# A nanobody against a bacterial acyltransferase

The starting design was a nanobody modelled against a helix of a bacterial acyltransferase and a nearby loop and strand. All structures were computed, and changes in binding reflect a model's judgement of each interface, not measurements.

Target sequence: MALLPLARLQCALAGVAWGKGWLFYGLPILQRHRASTMHFGAHLTLRSLAASNPLAPNHPVVLTTREAGAALSIGDHVGITGGAVVCAQRVSIGSRVMIGANSILCDTDFHPLDAAVRRERPLDAATAPVVIEDDVFIGMGCLILKGVTIGRGSVIGAGSVVTRDVPAGVIAAGSPARVIRAL

Starting nanobody, numbered sequentially along the chain: QVQLQESGGGLVQAGGSLRLSCTTSGLISSLDVLSWFRQAPGEEREFVGAIILSNGSTDYADSVKGRFTISRDNAKNTFYLQMNSLKTEDTAVYYCAAFEFDRGYYLPIFGYWGQGTQVTVSS

The two are predicted to dock like this:
Amino acid sequence: MALLPLARLQCALAGVAWGKGWLFYGLPILQRHRASTMHFGAHLTLRSLAASNPLAPNHPVVLTTREAGAALSIGDHVGITGGAVVCAQRVSIGSRVMIGANSILCDTDFHPLDAAVRRERPLDAATAPVVIEDDVFIGMGCLILKGVTIGRGSVIGAGSVVTRDVPAGVIAAGSPARVIRAL
Amino acid sequence: QVQLQESGGGLVQAGGSLRLSCTTSGLISSLDVLSWFRQAPGEEREFVGAIILSNGSTDYADSVKGRFTISRDNAKNTFYLQMNSLKTEDTAVYYCAAFEFDRGYYLPIFGYWGQGTQVTVSS
């Protein structure tokens, strides 16, 4: 069951333009920084309720832009079940992308890696853009880390940790993910 | 506690105009959004439009955009839906609804609904 009337009001309040053909099963958590952008294409499907997918999200879909100038874009016909998209700099998701249950995309380390820097400036984290090209299928329980581009049409196996670019047209899996074969 | 009362419905010919009112009372300072919905017989309730109370920005369903306008009169605690160029497809019970949302996560805390007012557009 989609909650379109409340979802539309939620988006209006968050400053997210409502798109054609959206289906929200349960309400996501939207945390848009006031000086950032969230732009989503047509036919977005967000599954935030456990009953909305057999693999059940463990929490609502989280879409967050954390800093001034951050840009989160999603193309057309994208589906996301639970999990999170965390954008401190830039996250670009193309069209016809499927993001499996409880996967996380983040373009930031959240905190500095150097311990001395972390003590003095705990929020001064490295960031690098995440790009998910068209027709990518990300399996359940994946982590897509900063600076990664996943090429068109590729599949990321469930439970993978993607730390480096994945070429177009392949299956990659593992922690860290490696190319298994061409599609 | 917020109470909403719609008025102004009735019978109107296609191409005509009608203005609905939604009078609000109670603790209205906590509200974030006032919205209009409609429901035709045998159909689900659909979004018509909304006004964000903090800044006055509006949003409208594609089916009514350019024809319907939401406005407010703060002195009377009243919101209006001005409906122009009415079509037979606009025939429905119209509801005003008001909502308070959590500003951190934009999740609804409270929702309040009026009892509805019938609009019938004849050809």

On the helix, the target's L9 and L13 formed a hydrophobic patch covered by the binder's D32, V33, S35, F47, I52, F99 and F101. The binder's F37 met the target's P5, while the target's R8 formed a salt bridge with D59 and a backbone hydrogen bond with Y60. Further along CDR3, residues 105 to 108 reached from the helix to the target's L27, I29 and Q31.

Each mutant was compared with the reference, the best design up to that point. Replacements always refer to the binder.

## 1. D59N/F101L

D59N/F101L came out behind the starting design in the prediction. D59, in CDR2, had paired with the target's R8, and F101, in CDR3, had covered the target's L9, Q10 and L13. Asparagine removes the charge and leucine offers less surface. Either could have mattered, but the mutant could not be placed reliably.

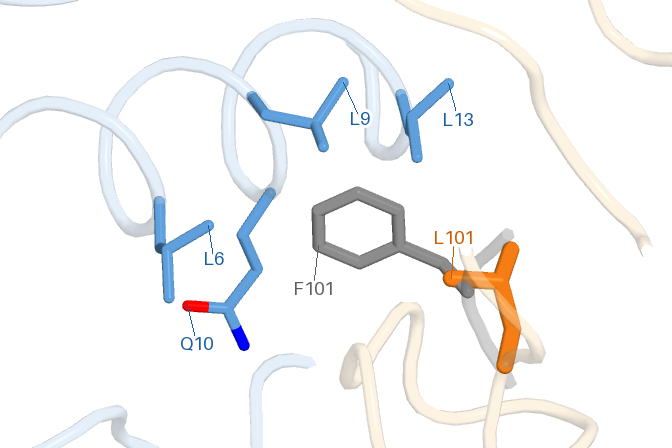
F101L beside the target's L6, L9, Q10 and L13, with the old side chain gray, the new one orange and target residues blue. Only one of the repeated predictions is pictured each time, with dashes for its possible hydrogen bonds; a bond that most other predictions lack is treated as absent in the text.

## 2. V33I/F101W

With V33I/F101W, the prediction fell far behind. V33, in CDR1, and F101 had both rested against the target's L9 and L13. Enlarging both may have crowded that patch, although the modelled arrangement was too uncertain to show a clash.

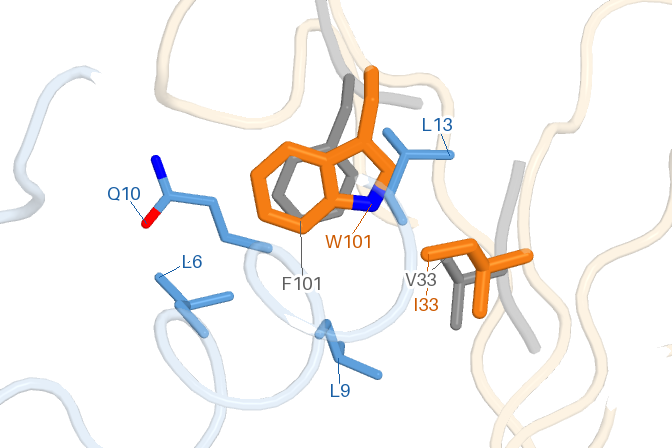
V33I and F101W with the target's L6, L9, Q10 and L13.

## 3. D59E/Y106F

The conservative pair D59E/Y106F trailed the reference in the prediction. Glutamate kept the charge that had attracted the target's R8, but on a longer arm. Phenylalanine removed only the hydroxyl from Y106, a CDR3 residue that had lain against the target's L13 and A14. No dependable binding mode emerged to explain the setback.

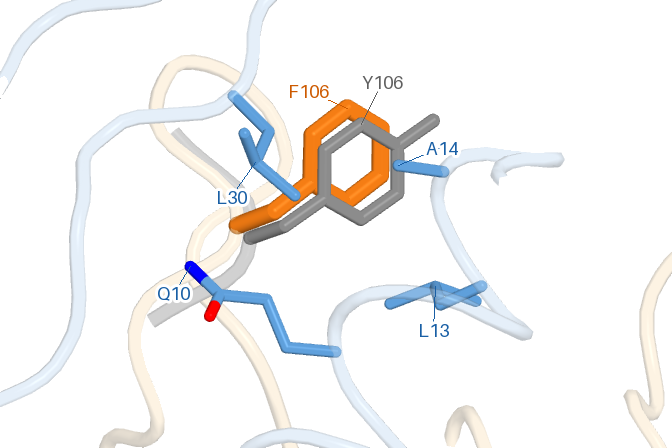
Y106F near the target's Q10, L13, A14 and L30.

## 4. F99L/Y106T

F99L/Y106T came out far behind in the prediction. The CDR3 rings of F99 and Y106 had covered the target's L6 and L9, and L13 and A14, respectively. Smaller side chains plausibly left the helix less well buried, but the new contacts could not be established.

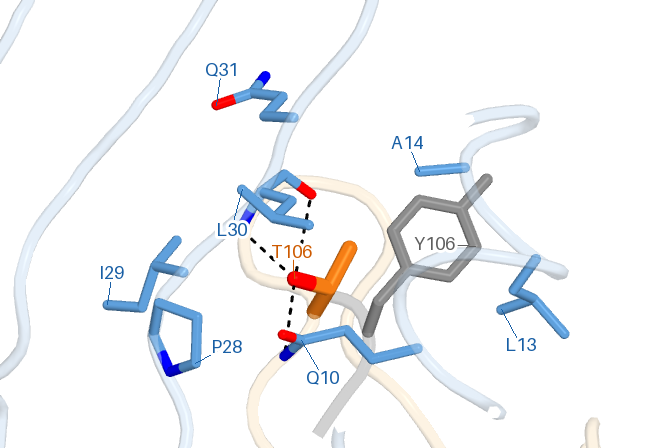
Y106T with the target's Q10, L13, A14 and P28 to Q31.

## 5. I52M/Y106L

The prediction put I52M/Y106L far behind. I52, in CDR2, had sat against the target's A12 and L13, and Y106 had also met L13. Both replacements were hydrophobic, suggesting that shape mattered as well as greasiness, though the model found no convincing placement.

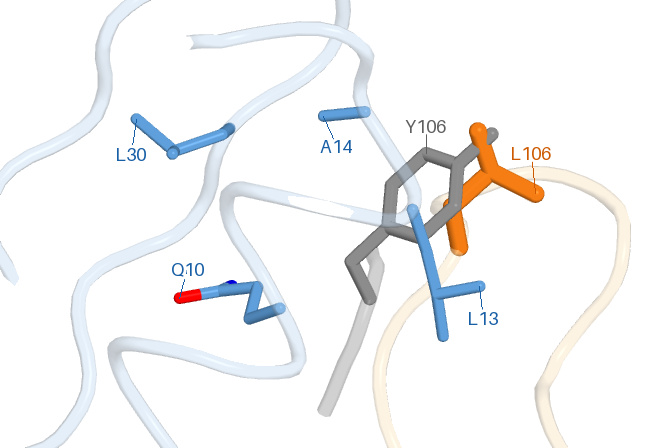
Y106L beside the target's Q10, L13, A14 and L30.

## 6. G104Q/Y105N

G104Q/Y105N came out ahead in the prediction and became the reference. In CDR3, Y105 had leaned on the target's I29 and Q31. Asparagine kept the I29 contact and added a hydrogen bond to Q31, along with a main-chain hydrogen bond to the target's L30. Q104, like the glycine before it, only grazed L30 and Q31. A short amide suits the bonding groups along a strand, so closer pairing was a likely explanation, though neither replacement was tested alone.

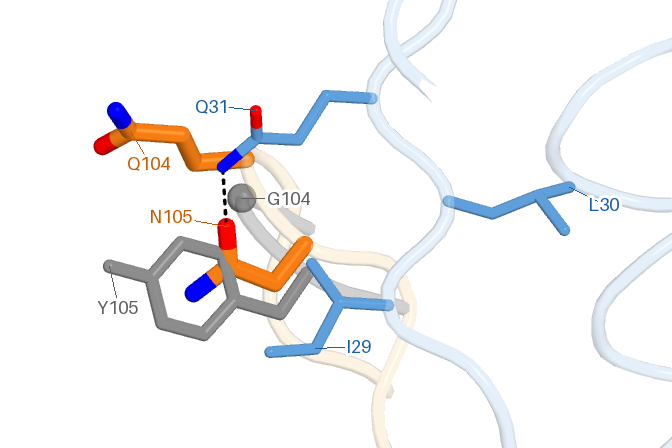
G104Q and Y105N alongside the target's I29, L30 and Q31.

## 7. S35V/N105V

S35V/N105V landed far behind the new reference in the prediction. V105 kept the contact with the target's I29 and the main-chain bond to L30, but lacked an amide to bond with Q31. In CDR1, V35 only brushed the target's L9, which serine had contacted. The binder also seemed to shift on the helix: F47 traded the target's L9 for P5, I52 left A12, and Y60 lost its bond to R8.

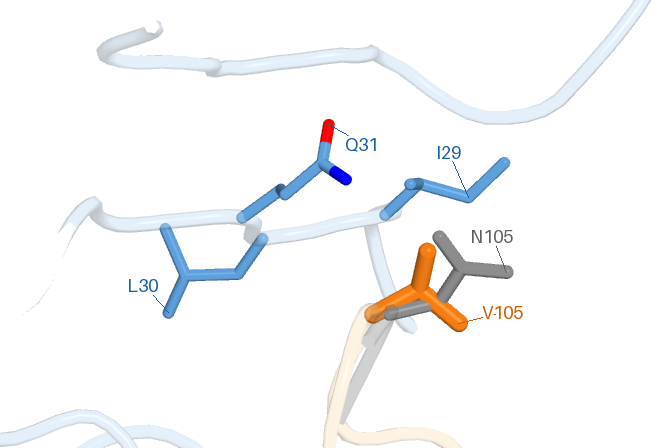
N105V next to the target's I29, L30 and Q31.

## 8. F99L/N105D

For F99L/N105D, the predicted result was far behind. Leucine removed the ring that had covered the target's L6 and L9. Aspartate resembles asparagine in shape, but is charged and cannot donate a side-chain hydrogen bond, which may have suited the target's Q31 less well. The complex was too uncertain to confirm either effect.

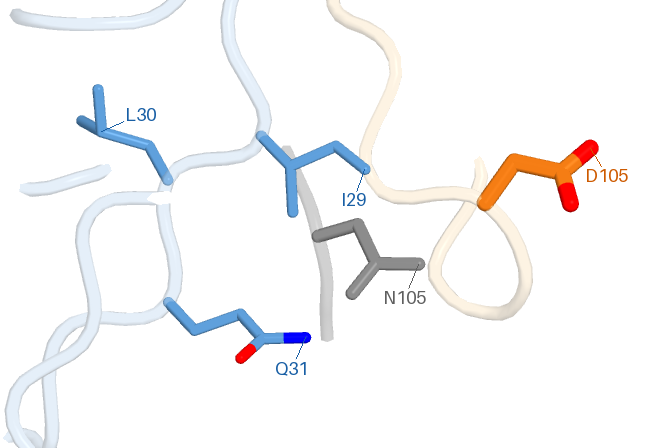
N105D, laid onto the earlier design's pose, with the target's I29, L30 and Q31.

## 9. Y106K/F110R

Y106K/F110R pulled ahead in the prediction, and both replacements were carried forward. K106 retained tyrosine's backbone hydrogen bond to the target's Q10 and its contacts with L13 and A14, while also reaching L30. The binder's L107 gained contact with the target's I29. Lysine's flexible hydrocarbon stem may have fitted well between helix and strand. Position 110, also in CDR3, had no lasting target contact before or after, but an indirect contribution remained possible.

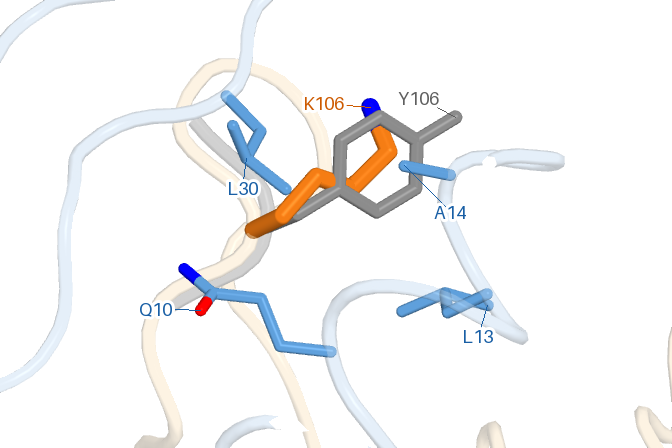
Y106K among the target's Q10, L13, A14 and L30.

## 10. S35Q/F101Y

The S35Q/F101Y mutant finished far behind in the prediction. Both original residues had contacted the target's L9, with F101 also meeting Q10 and L13. Extra bulk and polar groups may have been hard to bury against those leucines, but there was no trustworthy model of the complex to check.

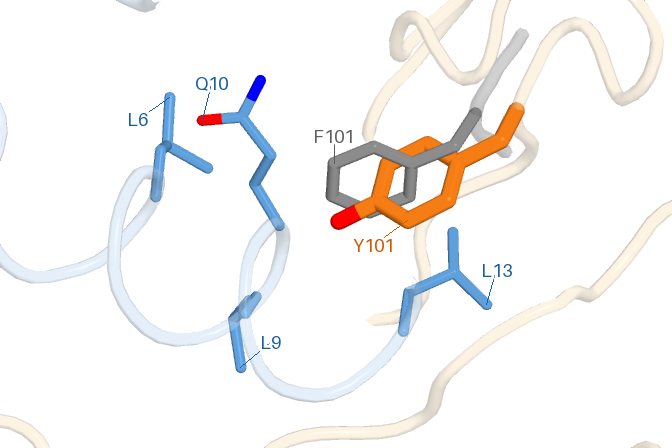
F101Y, laid onto the earlier design's pose, with the target's L6, L9, Q10 and L13.

## 11. F99V/L107H

F99V/L107H dropped far behind the reference in the prediction. Valine offered less reach toward the target's L6 and L9, while histidine put a polar ring where L107, in CDR3, had nestled against the target's L27 and I29. Hydrophobic packing may have suffered at both sites, although the binder's position was unresolved.

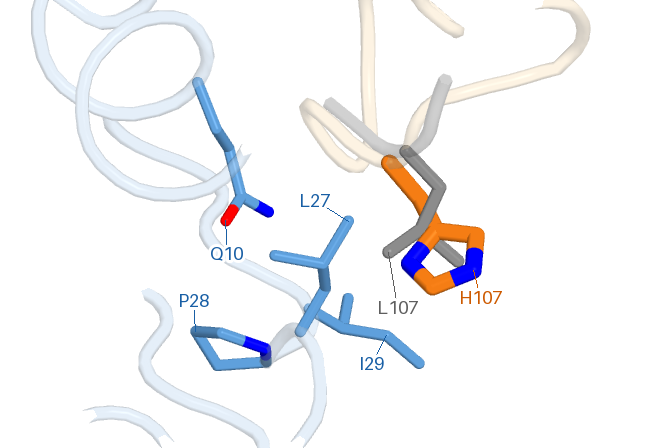
L107H near the target's Q10, L27, P28 and I29.

## 12. S35F/K106M

In the prediction, S35F/K106M came out far behind. F35 extended serine's contact with the target's L9 to P5 and L6, but its neighbours rearranged. The binder's F37 lost P5, F47 moved from R8 and L9 to P5, I52 gained L9, and F101 gained L6. M106 kept its helix contacts and lay against the target's Q10, but no longer reached L30. The new contacts apparently did not make up for those displaced.

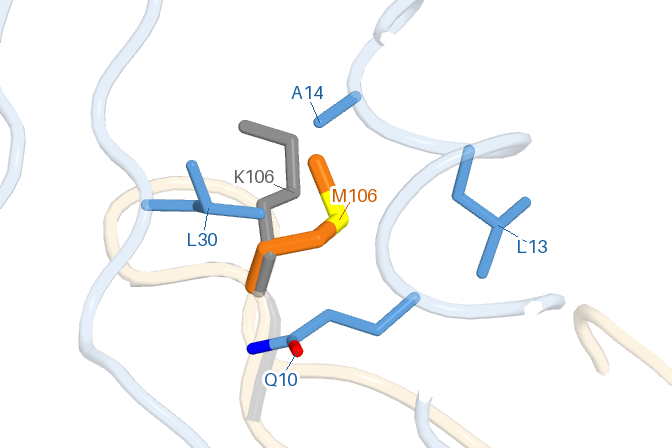
K106M with the target's Q10, L13, A14 and L30.

## 13. S35G/F101L

S35G/F101L left the design far behind in the prediction. Glycine removed the small side chain beside the target's L9, and leucine reduced the cover over L9, Q10 and L13. Together they may have left a gap, though no well-defined complex was obtained.

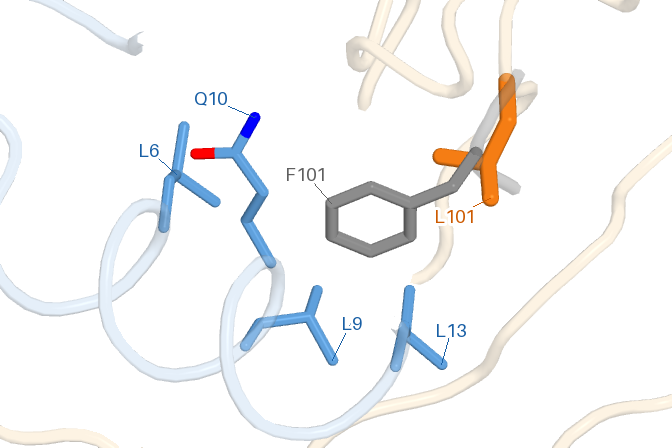
F101L against the target's L6, L9, Q10 and L13.

## 14. L53F/Q104R

The prediction placed L53F/Q104R ahead, making it the reference. Q104 had only skimmed the target's L30 and Q31, whereas the longer arginine settled against Q31. Position 53, in CDR2, made no consistent target contact as either leucine or phenylalanine. Added packing along the strand was a plausible cause, but an indirect effect of F53 could not be excluded.

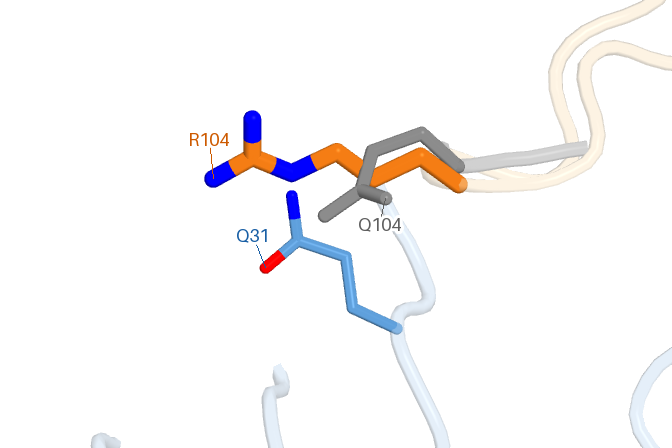
Q104R beside the target's Q31.

## 15. F99V/K106Y

F99V/K106Y came out far behind in the prediction. The restored tyrosine matched lysine's contacts with the target's Q10, L13, A14 and L30. V99, however, scarcely reached the target's L6 and L9, and the binder's N105 lost its hydrogen bond to Q31. Thinner packing on the helix probably contributed, consistent with the other mutants that shrank F99.

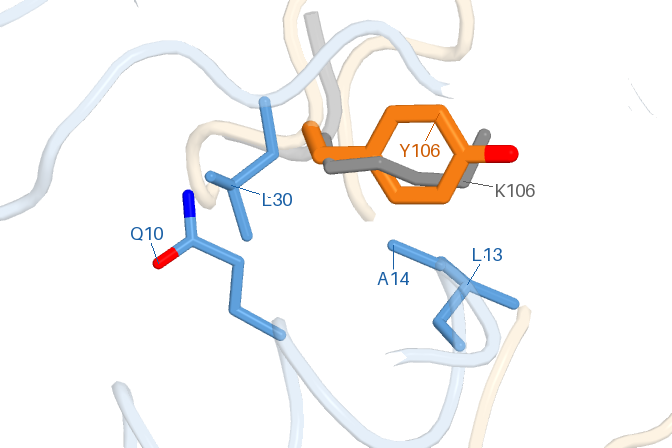
K106Y with the target's Q10, L13, A14 and L30.

## 16. I52D/N105M

With I52D/N105M, the design slipped far behind in the prediction. D52 brought a charge to a hydrophobic surface, lost the target's A12 and only grazed L13, which the binder's D32 also left. M105 kept the target's I29 and the main-chain bond to L30, but lost the bond to Q31. The binder's D59 gained contact with A12 and R104 a backbone hydrogen bond to Q31, apparently too little to compensate.

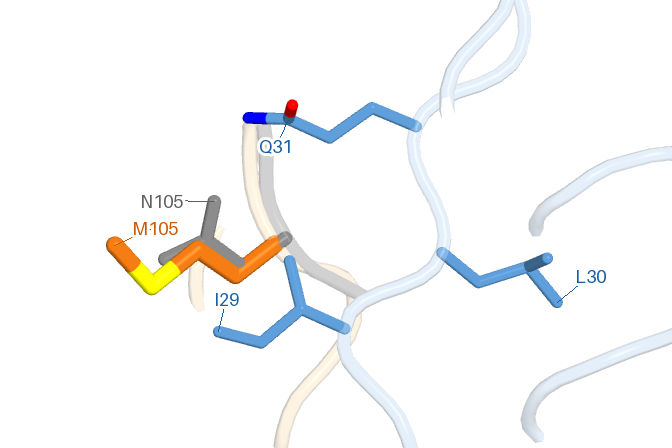
N105M alongside the target's I29, L30 and Q31.

## 17. A50W/K106R

A50W/K106R ended up far behind in the prediction. A50, in CDR2, had hardly met the target's L9, while tryptophan pressed against both R8 and L9. Meanwhile, the binder's V33 lost the target's L13, S35 lost L9 and F47 lost R8, suggesting that the large ring wedged the surfaces apart. R106 kept the bond to the target's Q10 and contacts with A14 and L30, but gave up L13.

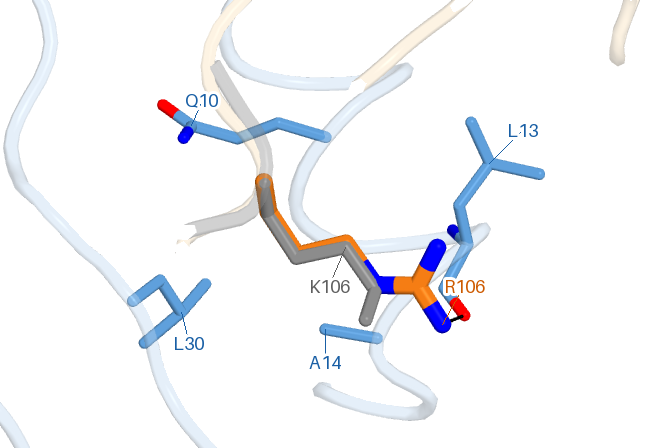
K106R near the target's Q10, L13, A14 and L30.

## What the predictions favor for this target

The best design was mutant 14, carrying L53F/G104R/Y105N/Y106K/F110R relative to the start. It came out far ahead of the starting design in the prediction, with a confidently modelled interface.

Final sequence: QVQLQESGGGLVQAGGSLRLSCTTSGLISSLDVLSWFRQAPGEEREFVGAIIFSNGSTDYADSVKGRFTISRDNAKNTFYLQMNSLKTEDTAVYYCAAFEFDRRNKLPIRGYWGQGTQVTVSS

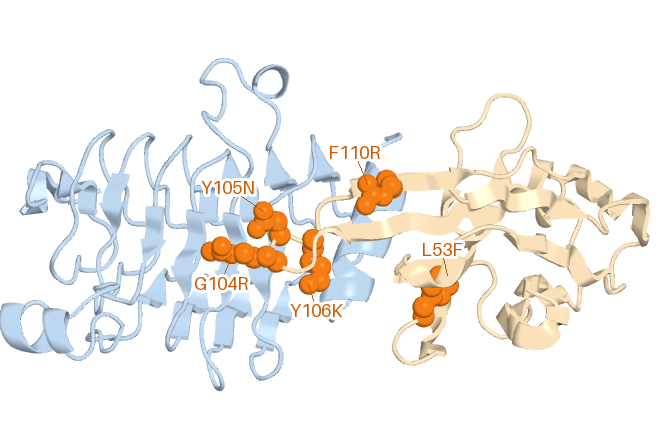
The whole final complex, with the target pale blue, the binder pale orange and side chains that differ from the start as orange spheres.

On the helix, the predictions favored keeping the original fit around the target's L6, L9 and L13: phenylalanines at binder positions 99 and 101, compact hydrophobic residues at 33 and 52, and small residues at 35 and 50. The framework's F37, F47 and Y60 completed this face, with D59 pairing with the target's R8.

Toward the strand, they favored an arginine at 104 against the target's Q31, an asparagine at 105 bonding to L30 and Q31, a lysine at 106 spanning L13, A14 and L30, and a leucine at 107 against L27 and I29. The contacts did not explain any role for F53 or R110.

Because replacements came in pairs, these preferences remained inferences. The predictions argued against shrinking F99, resizing F101, adding bulk at 35 or 50, placing a charge at 52, or giving up the aspartate at 59 or the amide at 105. They favored a binder that preserved its close fit on the helix while adding hydrogen bonds and packing along the strand.